Recognition of a GCN5 family acetyltransferase by a minibinder

A protein surface that mixes hydrophobic and charged side chains poses two problems at once. A partner must fit the nonpolar groups closely enough to displace water, and it must compensate any charged group that it strips of solvent. The site considered here, on a GCN5 family acetyltransferase from Vibrionaceae, presented such a mixture across helices, strands and loops.

Target sequence: MKSVMRLETPRLILRQLNENDATFVNALYNTEGFLTFVGDKNIRSDIDAAVYLRSTLLPMYKQPYMGLLAVEEKVTGKPVGICGLIKRDTLDDIDLGYGFFPEYQGNGFGKEAAEAMLDIARKTLAVSQVVAITHPTNSKSLKLLDNLGFQFQGQKADDPELVLLQLTF

Starting minibinder, 63 residues: MSEEIKKLLEKLKKANPESQVPVIREIEEFMEDNPLTEEEREEIEEFIEEKGKRLQKNDRHFI

Predicted starting complex, target first:
Amino acid sequence: MKSVMRLETPRLILRQLNENDATFVNALYNTEGFLTFVGDKNIRSDIDAAVYLRSTLLPMYKQPYMGLLAVEEKVTGKPVGICGLIKRDTLDDIDLGYGFFPEYQGNGFGKEAAEAMLDIARKTLAVSQVVAITHPTNSKSLKLLDNLGFQFQGQKADDPELVLLQLTF
Amino acid sequence: MSEEIKKLLEKLKKANPESQVPVIREIEEFMEDNPLTEEEREEIEEFIEEKGKRLQKNDRHFI
Repeated sequence: MKSVMRLETPRLILRQLNENDATFVNALYNTEGFLTFVGDKNIRSDIDAAVYLRSTLLPMYKQPYMGLLAVEEKVTGKPVGICGLIKRDTLDDIDLGYGFFPEYQGNGFGKEAAEAMLDIARKTLAVSQVVAITHPTNSKSLKLLDNLGFQFQGQKADDPELVLLQLTF
Repeated sequence: MSEEIKKLLEKLKKANPESQVPVIREIEEFMEDNPLTEEEREEIEEFIEEKGKRLQKNDRHFI
């Protein structure tokens, strides 16, 4: 049984990343939002992006239904962001992760992709809750999480610069 | 395991998030250029994967 699947929404395809996505990852991880809120991964070329894919992003797929998926816009076939469920060693709950190119923000793609992933968490993984971590100044992320029904839980215990939010099913 | 790869793995162990990708790239180039036993290759690949998990520990995945 496959651990991760290709998902389809009205406007989007969510699929696993692969090494052919190096150009996309290089571009995405060097946007201002990623550098500020995700962190600079020292990706300076497509070769560096392929290293990051192999070392960090692709290994997540070893756990069923885990890992950041490429979010493709159906009408263009182009990847516009990432979205997925993450199992971190430092958290008891799985968490929702996402990030989009700035030109693709504000048109509901984030909510659409996240709802598809939350449906997997609720129905397929049958977890009772999902968490999310964001910087308190990341107002776009906080608004998306609020629109998805996440509730503020407090500061992240091991990093008080971050806030933790929770969605209970 | 050779002294050269041990030095590279120690460099990766000490790497911060900003330097981790270049160090991994250096290790992968060493593996391509040098013969390794299957056990050595597996050990190195596991080390790299574990370091990648630690880098994800502090990611702030958002818009």

The binder met the target through its second helix, its third helix and its C-terminal loop. Each design introduced one or two replacements into the baseline, the best binder found up to that point. All structures and binding effects described here were computed, not measured.

1. The binder bearing K57L was predicted to hold the target about as well as the baseline. In the binder's third helix, K57 had rested against target T90, whereas leucine lay against R88 and D89 of the same target loop. Binder E49 also lost its packing against target K62. The positive charge at position 57 seemed dispensable in this setting, but removing it brought no advantage, and the starting sequence remained the baseline.

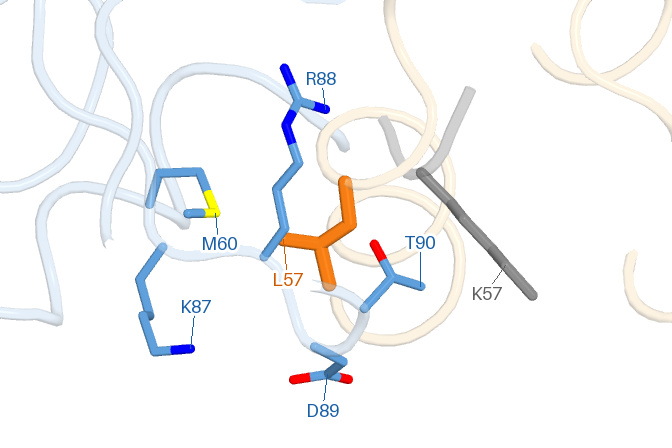
K57L, with the old side chain in gray, the new one in orange, and target M60, K87, R88, D89 and T90 in blue. Here and below, any dashes link polar atoms that lie close in one sampled model; the text goes by what most predictions agree on, which may be fewer bonds.

2. Against the target, the K53V variant was predicted to perform far better than the baseline. K53, also in the third helix, had made no lasting contact, but valine settled against P59 and M60 on a target helix. A compact hydrocarbon plausibly suited this nonpolar patch better than a flexible, charged chain. Nearby, binder K57 left target T90, reached M60 and formed a hydrogen bond between its backbone and that of target D89. Binder N58 also gained a hydrogen bond to that aspartate, while binder E49 lost its packing against target K62. K53V was carried forward.

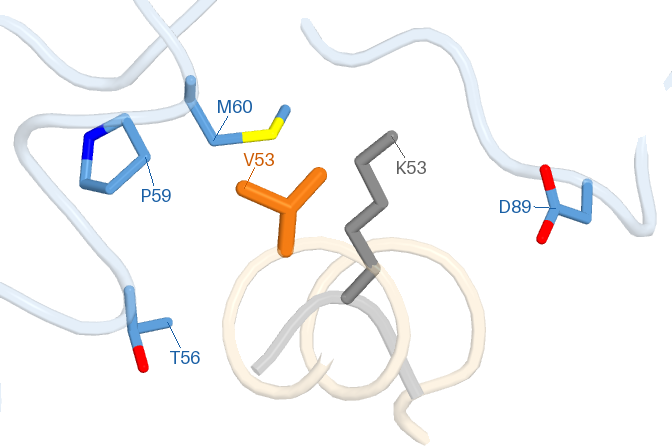
K53V, shown with target T56, P59, M60 and D89.

3. E49L+F62A was expected to weaken the complex greatly. Leucine at position 49 of the third helix preserved the contact with target P59 but could not reproduce the glutamate's salt bridge to target K62. In the binder's terminal loop, F62 had lain against target Y29, V38, L68, I82 and G97, while alanine touched F37 and T134 instead. An ion pair and an aromatic ring disappeared together, so the loss could not be assigned to either alone. Neither replacement was kept.

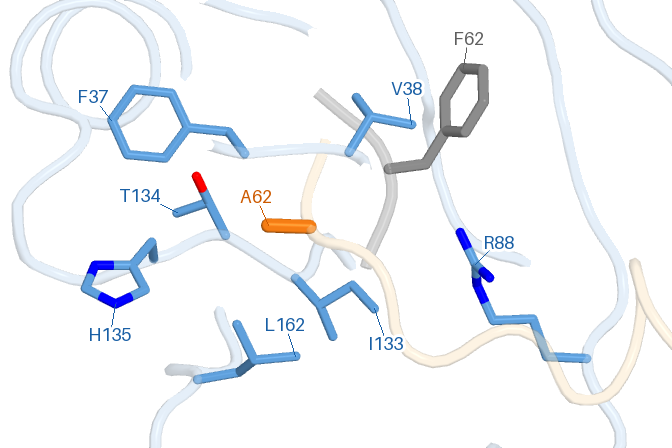
F62A, shown with target residues including F37, V38, I133 and T134.

4. R25G+R60V made the binder far worse in predicted binding. In the second helix, R25 had covered target I47 and V51 and paired with D48. In the terminal loop, R60 had formed salt bridges to target D159 and E161. The variant could not be placed reliably on the target, so its new contacts were unknown. Removing both positive charges from acidic partners was a plausible cause, and glycine may also have destabilized the helix. The baseline stood.

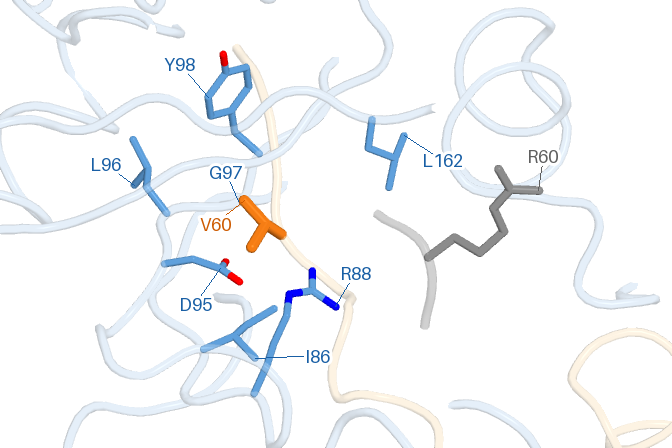
R60V, with the variant superimposed on the earlier design's pose, near target I86, R88, Y98 and L162.

5. By the model's reckoning, the Q20L+H61G variant was about as good a binder as the baseline. Q20 in the second helix had hydrogen-bonded to target S55 and T56, which leucine only grazed. H61 in the terminal loop had leaned on target F37, I133 and L162, whereas glycine made only glancing contacts. Unless the two effects offset each other, these interactions apparently contributed little, as can happen when a hydrogen bond merely replaces one to water. The pair was not adopted.

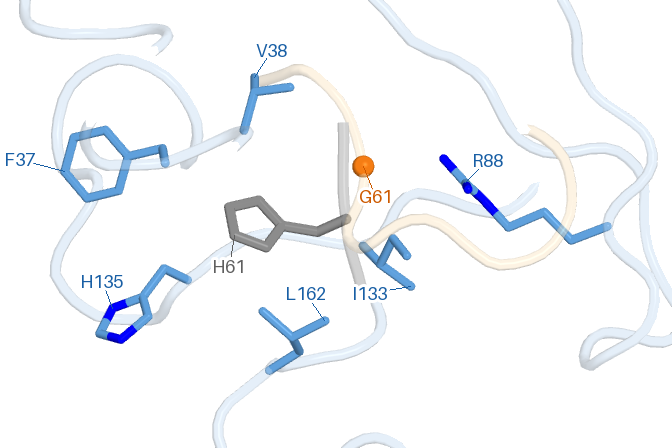
H61G, shown with target F37, V38, R88, I133, H135 and L162.

6. With R25K+I63Q, predicted binding held roughly steady. Lysine maintained the salt bridge to target D48, though it lacked the arginine's packing against I47 and V51, suggesting that charge was the more useful feature at binder position 25. At the binder's C terminus, I63 had touched target Y98 and made a backbone hydrogen bond to N138. Glutamine instead bonded to target Y98, backbone to backbone, and lay against N138 and S141. The baseline was unchanged.

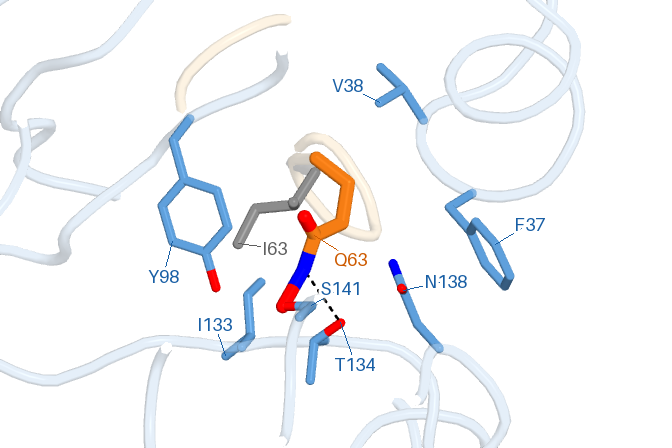
I63Q, shown with target residues including Y98, N138 and S141.

7. The binder bearing Q20R+I63Q was predicted to hold the target far less well than the baseline. Arginine lost the hydrogen bonds to target S55 and T56 and only brushed Y52 and T56. Binder Q63 again bonded to the backbone of target Y98, this time also touching G33. Farther off, binder K57 lost its contact with target M60, and both K57 and N58 lost their hydrogen bonds to target D89. Because I63Q had been tolerated in design 6, suspicion fell on Q20R. Leucine had given up the same bonds at position 20 without evident cost, so arginine's bulk or charge was the likelier difficulty, although it was not tested alone. The pair was discarded.

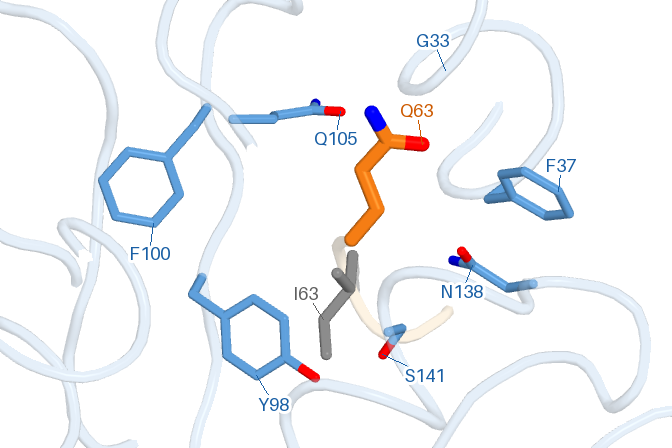
I63Q, shown with target residues including G33, F37, Y98 and N138.

8. Against the target, the R60T variant performed far worse than the baseline in the calculations. The salt bridges to target D159 and E161 vanished, and the short, neutral threonine scarcely reached target R88. Binder K57 also lost its contact with target M60 and its backbone bond to D89. This single replacement supported the inference from design 4 that the acidic target loop favored a long, positively charged partner. R60 was retained.

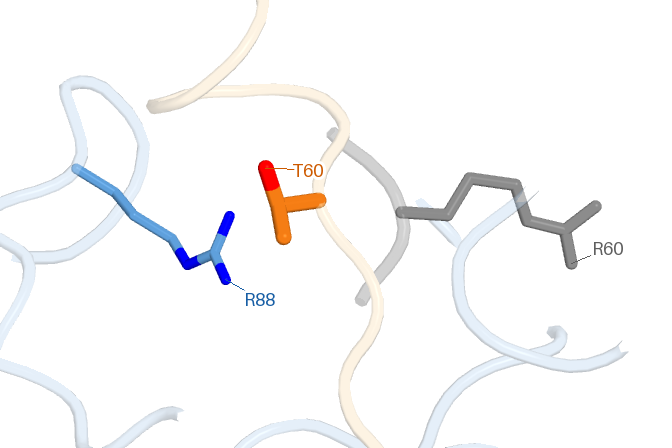
R60T beside target R88, with the old binder superimposed on the new pose.

9. V21I+F62N was expected to leave the strength of the complex about unchanged. In the second helix, isoleucine met the same target residues as valine, D48, V51 and Y52, although binder P22 lost contact with target N42 and binder R25 with target I47. Asparagine gave up the hydrophobic packing of F62 and merely skimmed target residues including I86, G97 and Y98. The ring therefore looked less important than its contacts implied, though compensation by V21I could not be excluded. Neither replacement was carried forward.

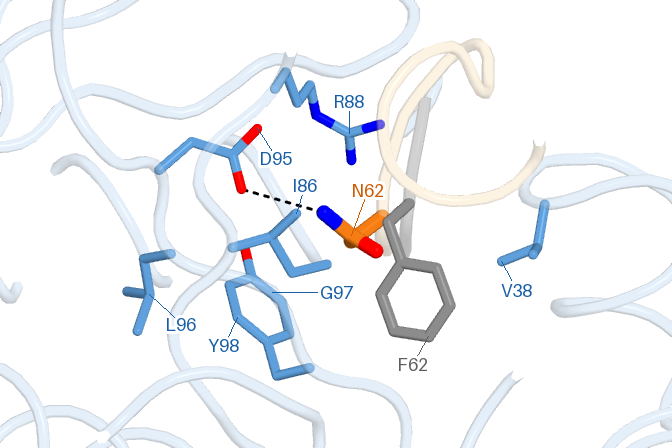
F62N, shown with target residues including V38, I86, G97 and Y98.

10. V53W made the binder's computed binding far poorer. Tryptophan still touched target P59 and formed a backbone hydrogen bond with S55, but it lacked valine's contact with M60. Binder I48 came away from target S55, binder Q56 lost its backbone bond to target R88, and binder K57 left target M60 while gaining a salt bridge to D89. The large indole probably disturbed the seating of the third helix, so position 53 appeared to need compactness as well as hydrophobicity. Valine stayed.

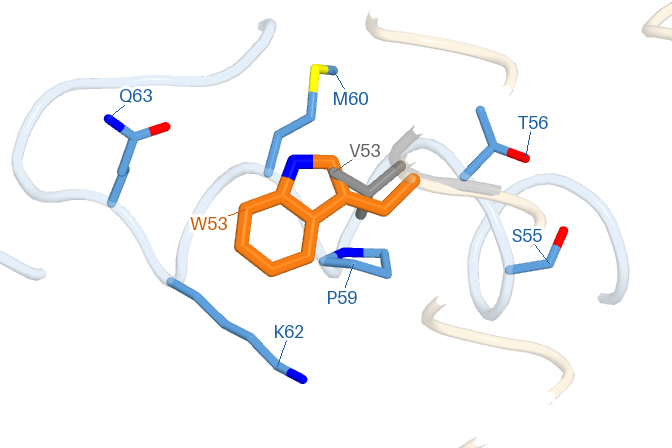
V53W, shown with target S55, T56, P59, M60, K62 and Q63.

11. By the model's reckoning, the E49Y variant was a far weaker binder than the baseline. Tyrosine lay against target P59 and K62 but offered the lysine no countercharge. Contacts of binder R25, I48 and V53 with target V51, S55 and M60, respectively, were also lost, and new packing of binder I63 against target G33 and F34 did not make up the difference. As in design 3, the missing salt bridge was a likely contributor. The replacement was rejected.

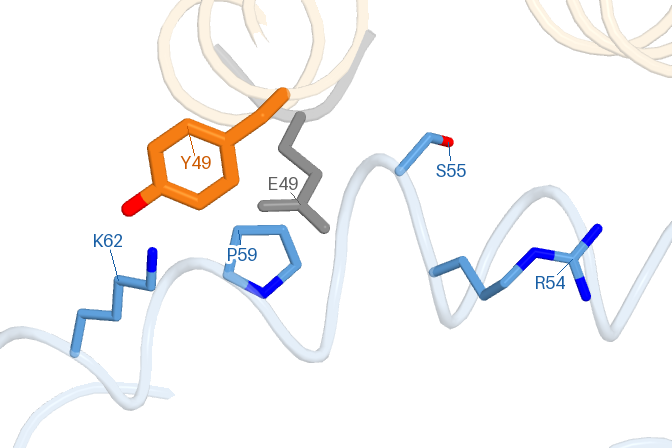
E49Y, shown with target R54, S55, P59 and K62.

12. With K57Y, predicted binding deteriorated sharply. In the baseline, K57 lay along target M60 and R88, hydrogen-bonded to Q63 and shared a backbone hydrogen bond with D89. Tyrosine spread over target M60, I86, K87 and R88 but made neither bond. Leucine had been tolerated here in design 1, before K53V altered the lysine's contacts, so the penalty may have reflected the ring's bulk or the loss of bonds acquired since then. K57 was kept.

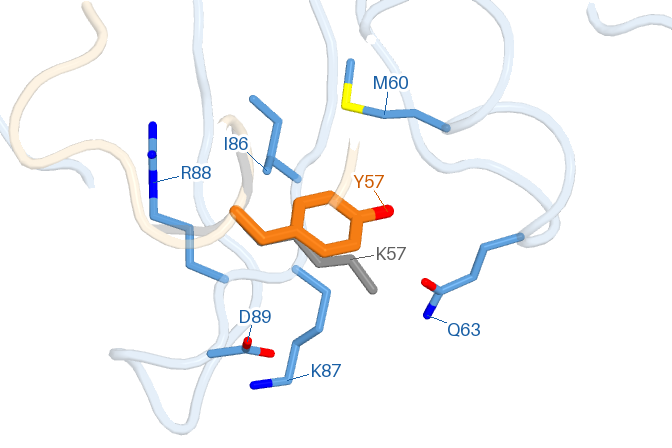
K57Y, shown with target M60, Q63, I86, K87, R88 and D89.

13. The binder bearing E49G was predicted to hold the target less well than the baseline. Glycine lost the salt bridge to target K62 and made only faint contact with S55 and P59, while binder F62 parted from target L68. Since removing the side chain was harmful, as enlarging it had been, crowding alone was an unlikely explanation at this position. Loss of charge was the common factor, though glycine's low helix propensity may have added to it. The baseline stood.

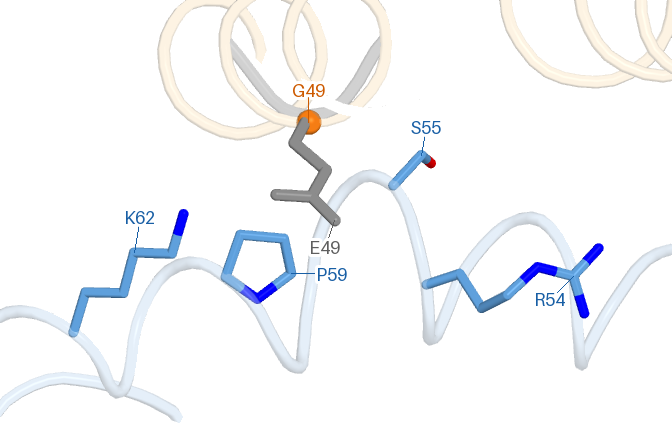
E49G, shown with target R54, S55, P59 and K62.

14. Against the target, the Q56F+F62G variant was predicted to perform better than the baseline. In the third helix, Q56 had touched target T56 and made a backbone hydrogen bond to R88. Phenylalanine preserved both and extended to target M60, L68 and I86, a nonpolar cluster well suited to an aromatic ring. Glycine surrendered the packing of F62, including that on target L68, and only grazed I86 and R88, while binder H61 gained a backbone bond to target R88. Burial of F56 was a plausible source of the gain, but a more flexible terminal loop may also have helped, and neither replacement was tested alone. Both joined K53V in the baseline.

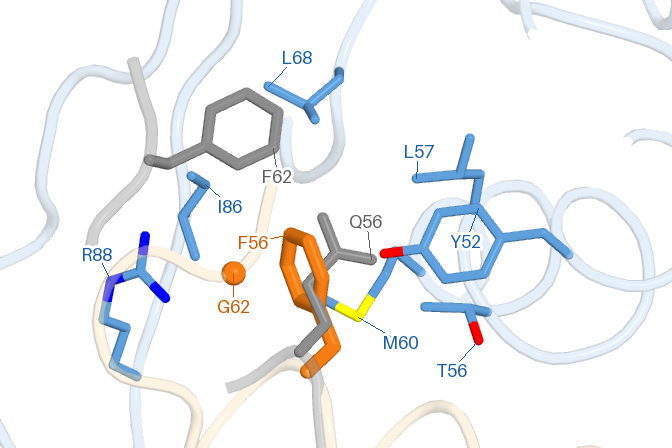
Q56F+F62G, shown with target residues including T56, M60, L68, I86 and R88.

15. V21A+E49F was expected to weaken the complex severely relative to the new baseline. No dependable arrangement of the complex emerged, leaving only the old contacts as a guide. Alanine offered less surface than valine to target D48, V51 and Y52, and phenylalanine could not form a salt bridge with target K62. The result agreed with the other replacements of E49, although the share due to V21A was unknown. Neither was kept.

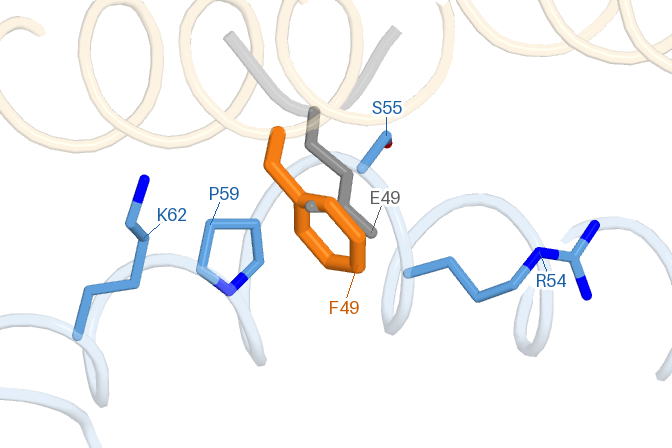
E49F, shown with target R54, S55, P59 and K62.

16. N58I+D59T made the binder worse in modelled binding. At the end of the third helix, isoleucine still touched target D89 but lost the asparagine's hydrogen bond to it. In the adjoining loop, threonine lost the salt bridge from D59 to target K41 and only brushed K41 and R88. Binder K57 left target M60, while binder I63 gained contact with target I82. Depriving charged target residues of polar partners was the probable cost, though the two replacements could not be separated. The pair was not adopted.

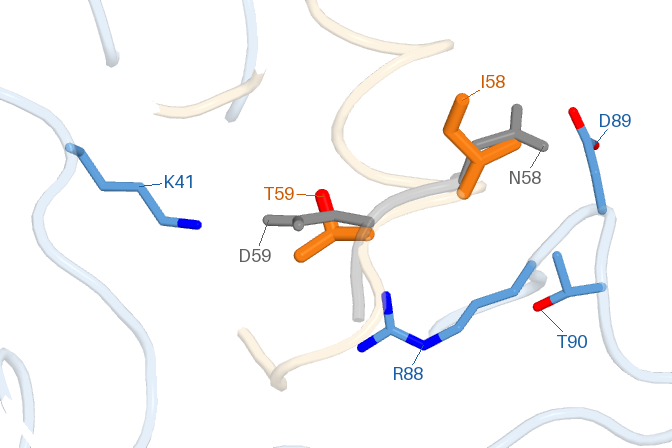
N58I+D59T, shown with target K41, R88, D89 and T90.

The best binder overall was design 14, which carried K53V+Q56F+F62G. It was predicted to bind far better than the starting sequence, and its interface was modelled with confidence.

Final sequence: MSEEIKKLLEKLKKANPESQVPVIREIEEFMEDNPLTEEEREEIEEFIEEKGVRLFKNDRHGI

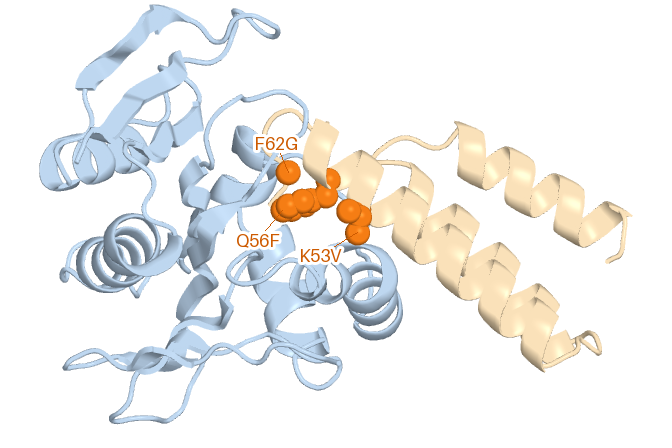
The final complex, with the target in pale blue, the binder in pale orange and the replacements K53V+Q56F+F62G marked by orange spheres.

The predictions favored a binder whose third helix presented a closely fitted hydrophobic center: a compact valine at position 53 against target P59 and M60, and phenylalanine at 56 against target M60, L68 and I86, the latter accompanied by glycine at 62. Around this center they favored complementary polar groups, most clearly binder E49 opposite target K62, binder R60 opposite target D159 and E161, and binder K57 bonded to target Q63 and D89. Evidence from paired replacements, and so less certain, supported a positive charge at binder position 25 for target D48, a branched hydrocarbon at 21, and retention of N58 and D59. Binder positions 61 to 63 appeared more permissive. The changes to avoid were bulky rings at 53 or 57, loss of the charge at 49 or 60, and probably arginine at 20.